Q: The target is a LysM peptidoglycan-binding domain-containing protein from Megasphaera, possibly just one domain of it: MTLKKWAILVSVSALAGVAWGYCENQLKEKPTAPTVHVVEEGETVWSLARPIADRRGEDIRDTICQLMADNDIGIDAVIYPGQKIVIK

The starting design is a 92-residue minibinder: SNLSMAQVRRVRRRLRPLIEQMVPKAVKELRKLGPAGKDEKNINAAMDKVFAEYVPKLRKAFGPDVTTPADAKEQLDDAYGTAKYEVKKALA

Co-folded model of the target and the binder:
């Protein structure tokens, strides 16, 4: 991997934009109760955060930050099968 | 998402000391702004600056385990979210 590819990758990581139109009338009903997800084999914080970030129309990095805060996940960002993850 | 759990753990072990260097650098810059250092936009700006500085070291930390742009993006997103959480904790 070249240095230019890494710099482009960092710059483009924000390009994982939300498709327009999904946000317009999804404000009708908002979940107010947290859910508990049981970690399955092969899941990572990133793989859990991706659909949440897409649904909320937010930067996945902010979703990851919040998941770690809500679940006291350590600096290594490692989760294990069977672990319960609170999704607020 | 093509990394085995062993590969993820190796990458995270290499990233940890870099995150431990990056967090204080971002916090130091944010503290210079006084109360504005807790504003989300200013936190993101400091984070982006420190991550841009660390690109060569982050690339080295991936080593042979991260070989595709998609896997690299996943690892960078995780590192950024992790570091941002640690920065917010230090500012609290």
């Amino acid at each position: 991997m070249t240095l230019k590819k890494w710099a482009i990758l960092v710059s483009v990581s924000a390009l994982a934009g939300v498709a327009w139109g999904y946000c317009e009338n999804q404000l009708k009903e908002k979940p107010t109760a947290p859910t508990v997800h049981v970690v399955e084999e092969g899941e990572t914080v990133w793989s859990l955060a991706r659909p949440i970030a897409d649904r909320r129309g937010e930067d996945i990095r902010d979703t990851i930050c919040q998941l770690m805060a809500d679940n006291d996940i350590g600096i290594d960002a490692v989760i294990y099968p069977g672990q319960k993850i609170v999704i607020k | 998402s093509n990394l085995s759990m062993a590969q993820v753990r190796r990458v995270r072990r290499r990233l940890r000391p870099l995150i431990e260097q990056m967090v204080p650098k971002a916090v130091k810059e944010l503290r210079k702004l006084g109360p504005a250092g807790k504003d989300e936009k200013n936190i993101n700006a400091a984070m982006d600056k420190v991550f841009a500085e660390y690109v060569p070291k982050l690339r080295k930390a991936f080593g042979p385990d991260v070989t595709t742009p998609a896997d690299a993006k996943e690892q960078l997103d995780d590192a950024y979210g992790t570091a941002k959480y640690e920065v917010k904790k230090a500012l609290a």

Where do they meet?

A: Binder helix 3 lies across target Trp46 and the helix spanning Ile60 to Ala69, while binder helix 1 reaches the target loop carrying Ile75 and Asp76. The binder also touches target Trp6. Nothing here has been assayed: structures and binding effects alike are a model's predictions. Each variant is compared with the parent, the best design so far.

Q: Binder Glu40, in helix 2, sits near the like-charged target Asp62, and binder Leu76, in helix 3, touches target Trp6. Is E40D/L76V likely to make the binder stickier?

A: No, binding is predicted to be about unchanged, so the parent stays. Asp40 keeps the negative charge near Asp62, and Val76 loses Trp6, suggesting that this contact matters little.

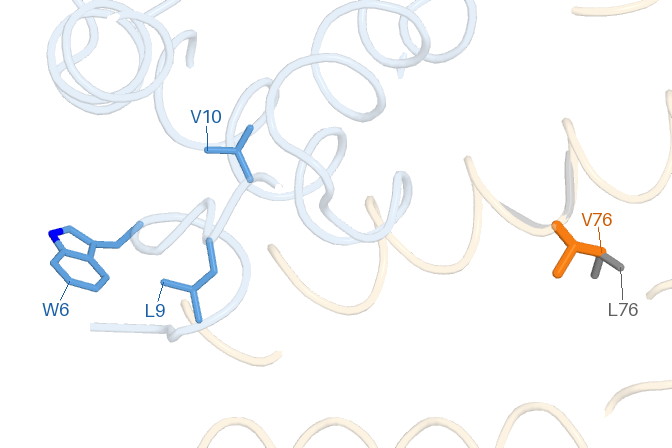
L76V near target Trp6, Leu9 and Val10, with the old side chain gray, the new one orange and target residues blue. These views use one predicted model apiece and draw its polar contacts as dashes; the text goes by what most predictions agree on, which may be fewer bonds.

Q: In binder helix 3, Asp77 hydrogen-bonds to target Trp46 and rests against it, Ile60 and Arg61. Binder Gly81 grazes target Arg61, Ile64 and Cys65. Is D77I/G81L affinity-enhancing, affinity-reducing or neutral?

A: Strongly affinity-reducing in the prediction, with no reliable placement of the binder. Isoleucine cannot make the hydrogen bond, and leucine may crowd the target helix. Either or both could be responsible.

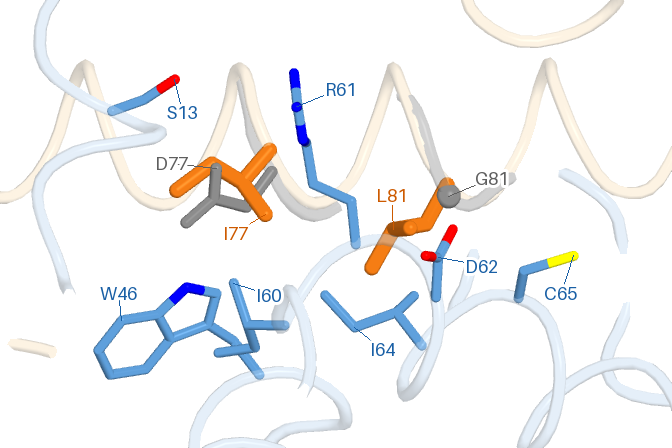
D77I/G81L overlaid on the parent's pose, near target Trp46, Arg61, Ile64 and Cys65.

Q: Binder Tyr85, further along helix 3, lies against target Met68 and Ala69. Does Y85R do anything to binding?

A: Yes, it greatly weakens predicted binding, and no convincing complex emerges. A flexible, charged side chain probably suits this nonpolar patch less well than an aromatic ring.

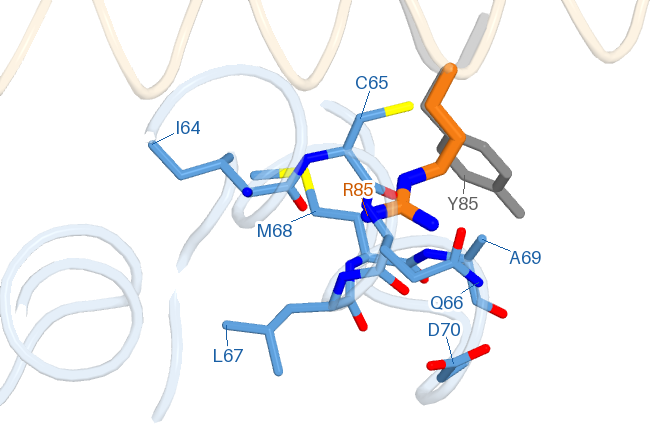
Y85R overlaid on the parent's pose, near target Cys65, Met68 and Ala69.

Q: What does Y85N, replacing the same ring over target Met68 and Ala69, do to the interaction?

A: It is predicted to loosen it sharply, again leaving the binder's position uncertain. Asparagine is small and uncharged, so the likely problem it shares with arginine is the missing ring.

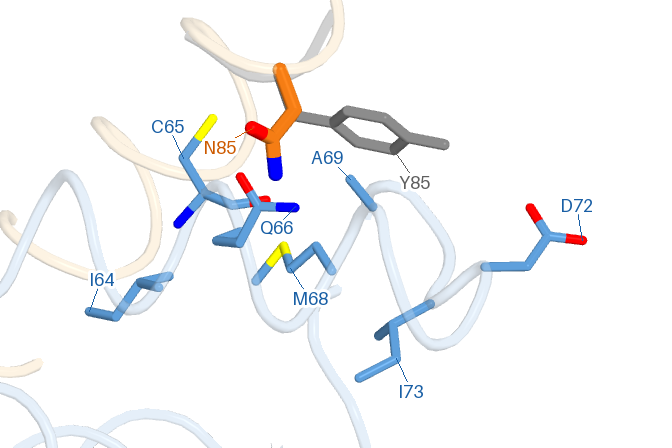
Y85N overlaid on the parent's pose, near target Met68, Ala69 and Asp72.

Q: Arg59, in binder helix 2, leans on target Trp6. Suppose someone swaps in R59L. Is that an upgrade?

A: No, a predicted downgrade. Arginine can interact favorably with a tryptophan ring, but the variant has no dependable modelled arrangement, so the contacts cannot settle the cause.

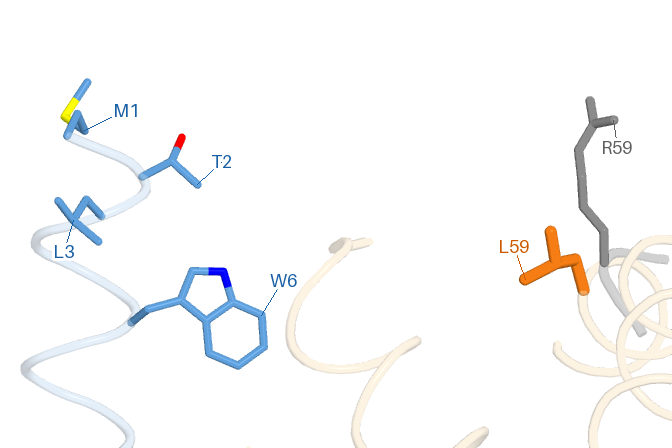
R59L with target Met1, Thr2, Leu3 and Trp6.

Q: Lys84, in binder helix 3, forms a salt bridge with target Asp62 and touches Cys65. Is K84I likely to make the binder stickier?

A: No, it is expected to be far less sticky, and the model cannot place it with confidence. Isoleucine lacks lysine's charge and reach, so losing the salt bridge is a plausible cause.

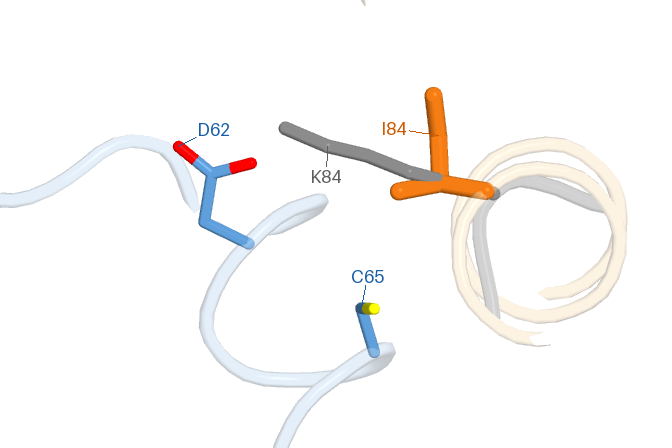
K84I overlaid on the parent's pose, beside target Asp62 and Cys65.

Q: Lys73, in binder helix 3, only brushes target Trp46. How would you classify K73R?

A: Neutral, by prediction, so the starting design remains the parent. Arg73 makes no consistent target contact and preserves the charge, which probably explains why little changes.

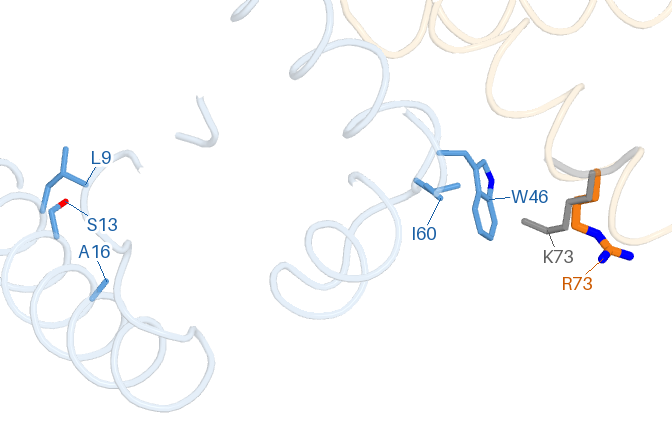
K73R with target Leu9, Ser13, Trp46 and Ile60.

Q: Thr82, in binder helix 3, sits against target Met68 and Ile75. Say what T82I does to the interaction.

A: It tightens the predicted interaction greatly, and this variant becomes the parent. The binder shifts on the target, with Ile82 keeping both contacts and adding target Ala77. Replacing a hydroxyl with hydrocarbon likely suits these hydrophobic neighbors.

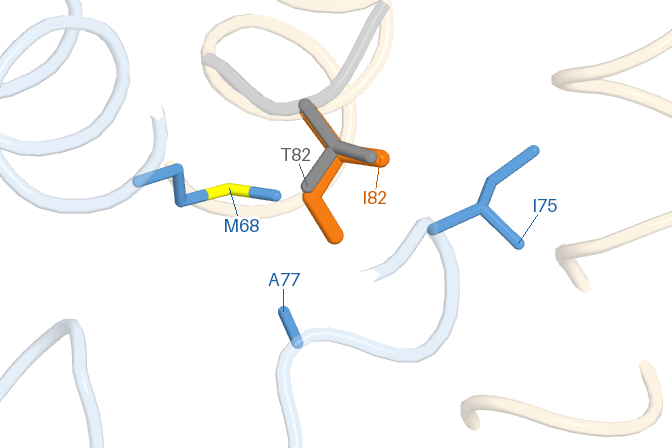
T82I among target Met68, Ile75 and Ala77.

Q: Binder Asp78, one helical turn earlier, touches target Trp46. Would swapping in D78L be an upgrade?

A: Yes, a predicted upgrade, carried forward with T82I. Leu78 nestles against target Val45 and Ile64 instead, a nonpolar surface that probably prefers leucine to a carboxylate. Elsewhere, binder Arg12 meets target Ala77 and binder Tyr85 hydrogen-bonds to target Asp72. Binder Asp77 loses its packing against target Trp46 but keeps the hydrogen bond.

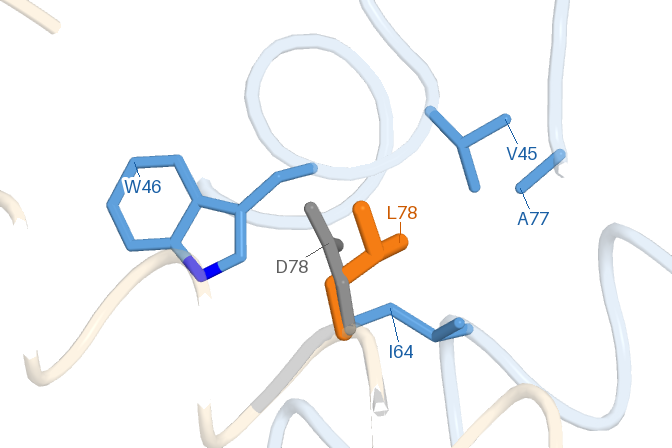
D78L with target Val45, Trp46, Ile64 and Ala77.

Q: Binder Gly81 still skims target Arg61, Ile64 and Cys65. Is G81I likely to make the binder stickier?

A: No, far less sticky by prediction, with no trustworthy bound arrangement. Glycine's light contact may mean that the two helices approach too closely to admit a large side chain.

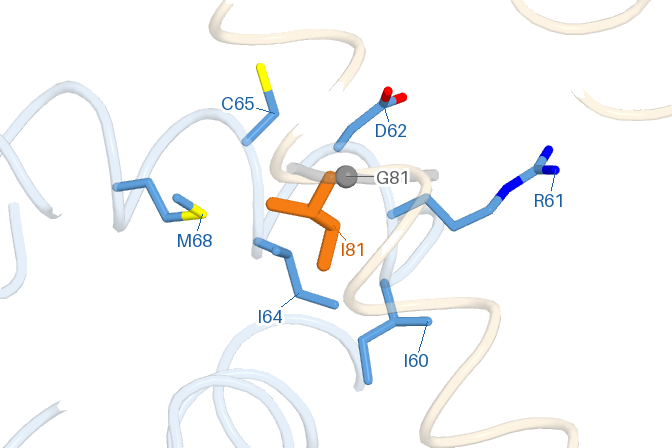
G81I overlaid on the parent's pose, near target Arg61, Ile64 and Cys65.

Q: Classify G81V, which points a smaller side chain than isoleucine at those same target residues.

A: Strongly affinity-reducing as computed, and again the binder finds no clear seat. Even valine appears too bulky, which hints that leucine here also contributes to the D77I/G81L result.

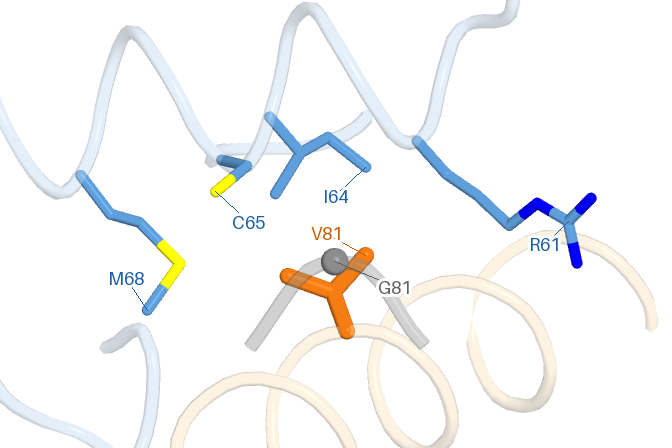
G81V with target Arg61, Ile64, Cys65 and Met68.

Q: Lys88, near the end of binder helix 3, makes glancing contact with target Cys65. Does K88I do anything to binding?

A: Not really, it is predicted to be neutral and is not kept. Ile88 touches Cys65 just as lightly, and binder Arg12 loses its contact with target Ala77. Position 88 seems too peripheral to reward a hydrophobic side chain.

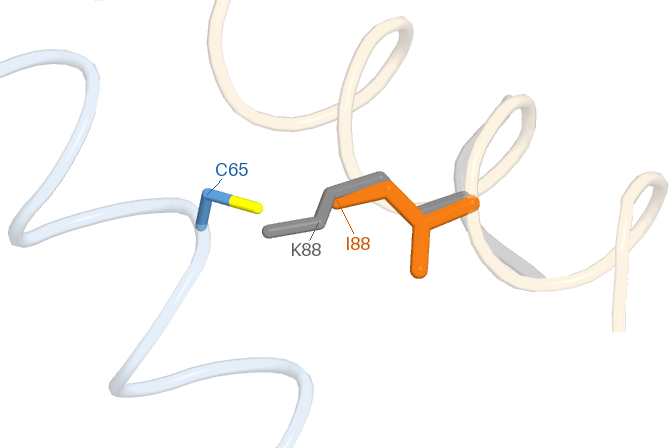
K88I beside target Cys65.

Q: Glu74, in binder helix 3, rests on target Trp46. Binder Asp77 hydrogen-bonds to that tryptophan and touches target Ile60 and Arg61. What does E74V/D77V do to the interaction?

A: It loosens the modelled interaction severely, leaving no well-defined complex. Valine's side chain cannot hydrogen-bond and is a mediocre helix former. Neither mutation is isolated, though both variants with a nonpolar residue at 77 fare badly.

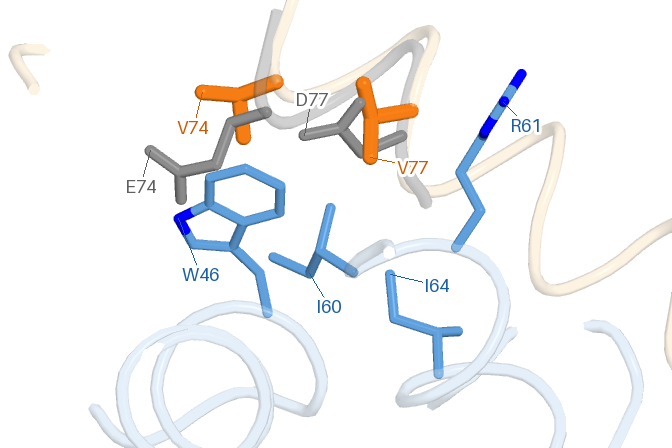
E74V/D77V with target Trp46, Ile60, Arg61 and Ile64.

Q: Binder Ile82 contacts target Met68, Ile75 and Ala77. Suppose someone trims it with I82V. An upgrade?

A: No, more of a wash in the prediction, so Ile82 stays. Val82 holds Met68 and Ile75, but both it and binder Arg12 lose target Ala77, while binder Asp77 regains packing against target Trp46. Valine is about threonine's size, so the gain from T82I probably owes more to nonpolar character than to length.

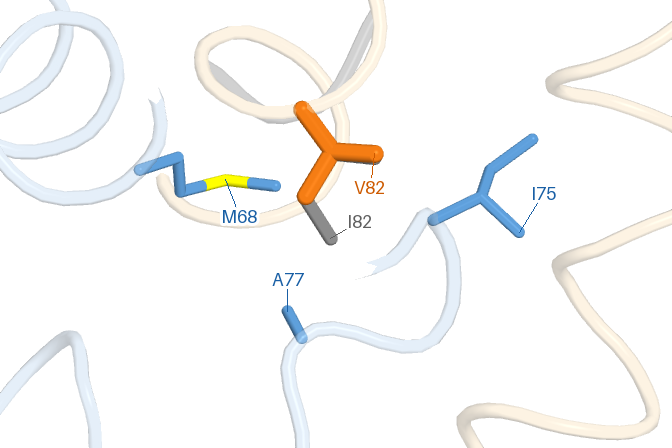
I82V among target Met68, Ile75 and Ala77.

Q: Arg16, in binder helix 1, forms a salt bridge with target Asp76, and Tyr80, in binder helix 3, lies along target Arg61. Is R16Q/Y80F likely to be stickier?

A: No, it is predicted to be less sticky. Gln16 touches target Ile75 but lacks the salt bridge, Phe80 keeps its Arg61 contact, and binder Asp48 gains a salt bridge to that arginine. The lost pairing with Asp76 is a likely cost, though tyrosine's missing hydroxyl cannot be ruled out.

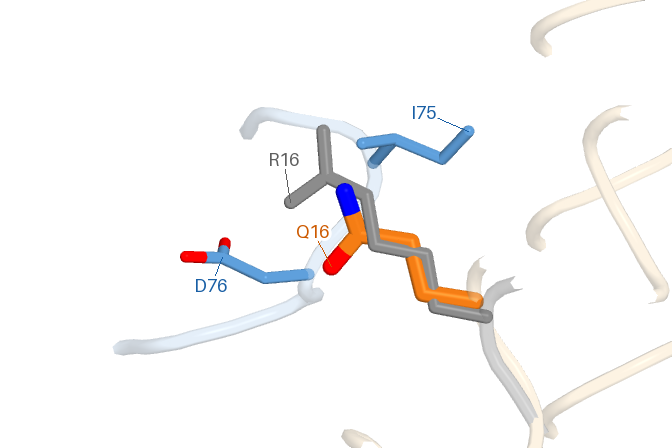
R16Q near target Ile75 and Asp76, with the parent overlaid on the variant's pose.

Q: Binder Lys73 now sits near the similarly positive target Arg50, while binder Asp77 still hydrogen-bonds to target Trp46 and touches Ile60 and Arg61. How would you classify K73N/D77E?

A: Affinity-enhancing by prediction, and both mutations join the parent. Asn73 has no persistent target contact, and Glu77 keeps the same partners and hydrogen bond. Relief of charge repulsion may help, as may glutamate's longer reach and greater preference for helices, but their shares cannot be separated.

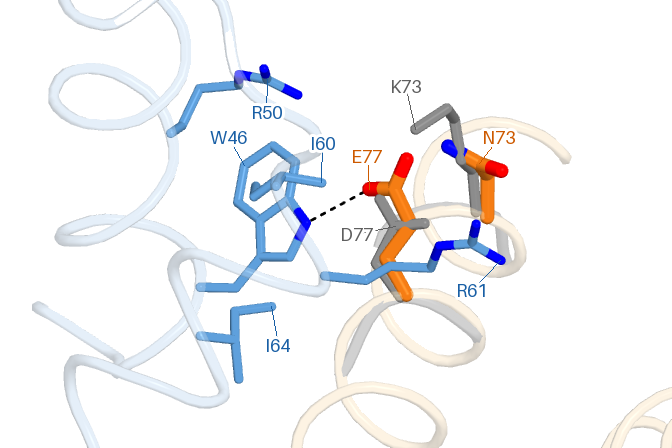
K73N/D77E with target Trp46, Arg50, Ile60 and Arg61.

Q: Val27 and Glu29, in binder helix 1, make no lasting contact with the target. Does V27A/E29A do anything to binding at all?

A: Not really, it is computed to be neutral, and the parent stands. Neither alanine engages the target, as expected for positions outside the interface.

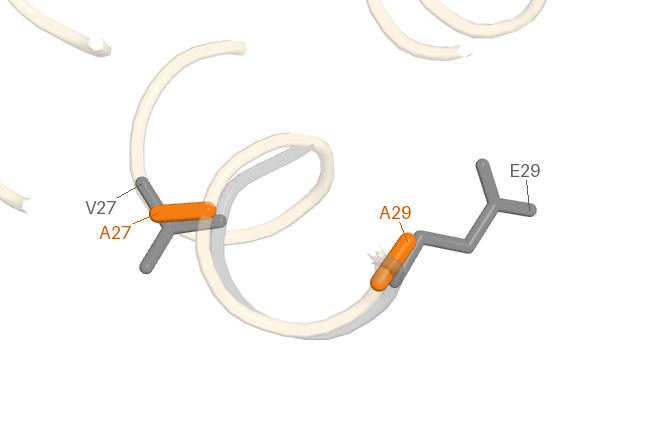
V27A/E29A, with no target residue close enough to be drawn.

Q: Which design comes out best overall?

A: The one carrying K73N/D77E/D78L/T82I, predicted to bind far better than the start, with a confidently modelled interface: SNLSMAQVRRVRRRLRPLIEQMVPKAVKELRKLGPAGKDEKNINAAMDKVFAEYVPKLRKAFGPDVTTPADANEQLELAYGIAKYEVKKALA

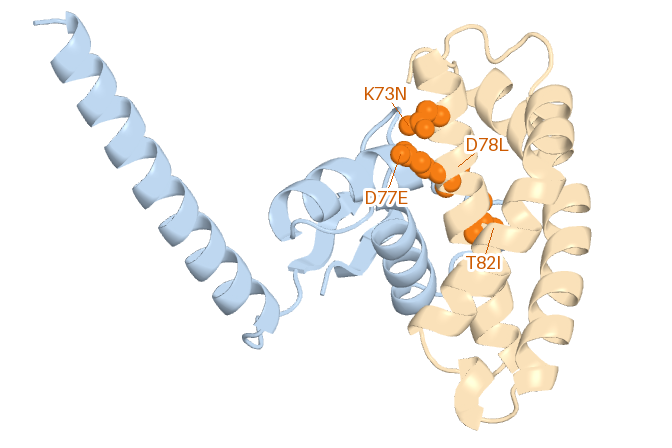
The final complex, with the target pale blue, the binder pale orange and side chains that differ from the start as orange spheres.

Q: So what does this target want from a binder?

A: The predictions favor a helix with a nonpolar center: leucine at binder position 78 against target Val45 and Ile64, and isoleucine or valine at 82 against target Met68 and Ile75. They favor glycine at 81, where room seems scarce, and tyrosine at 85, covering target Cys65, Met68 and Ala69 while hydrogen-bonding to Asp72.

Around that center they favor matched polar partners, most clearly binder Lys84 with target Asp62. Paired mutations give less direct support for an acidic residue at 77 bonding to target Trp46, arginine at 16 facing target Asp76, and an uncharged residue at 73 near target Arg50.

They argue against branched side chains at 81, replacing the ring at 85, removing the salt bridges or the hydrogen bond to target Trp46, and, for less clear reasons, leucine at 59. Added hydrophobicity appears to pay where it meets the target's nonpolar patch and has room to fit.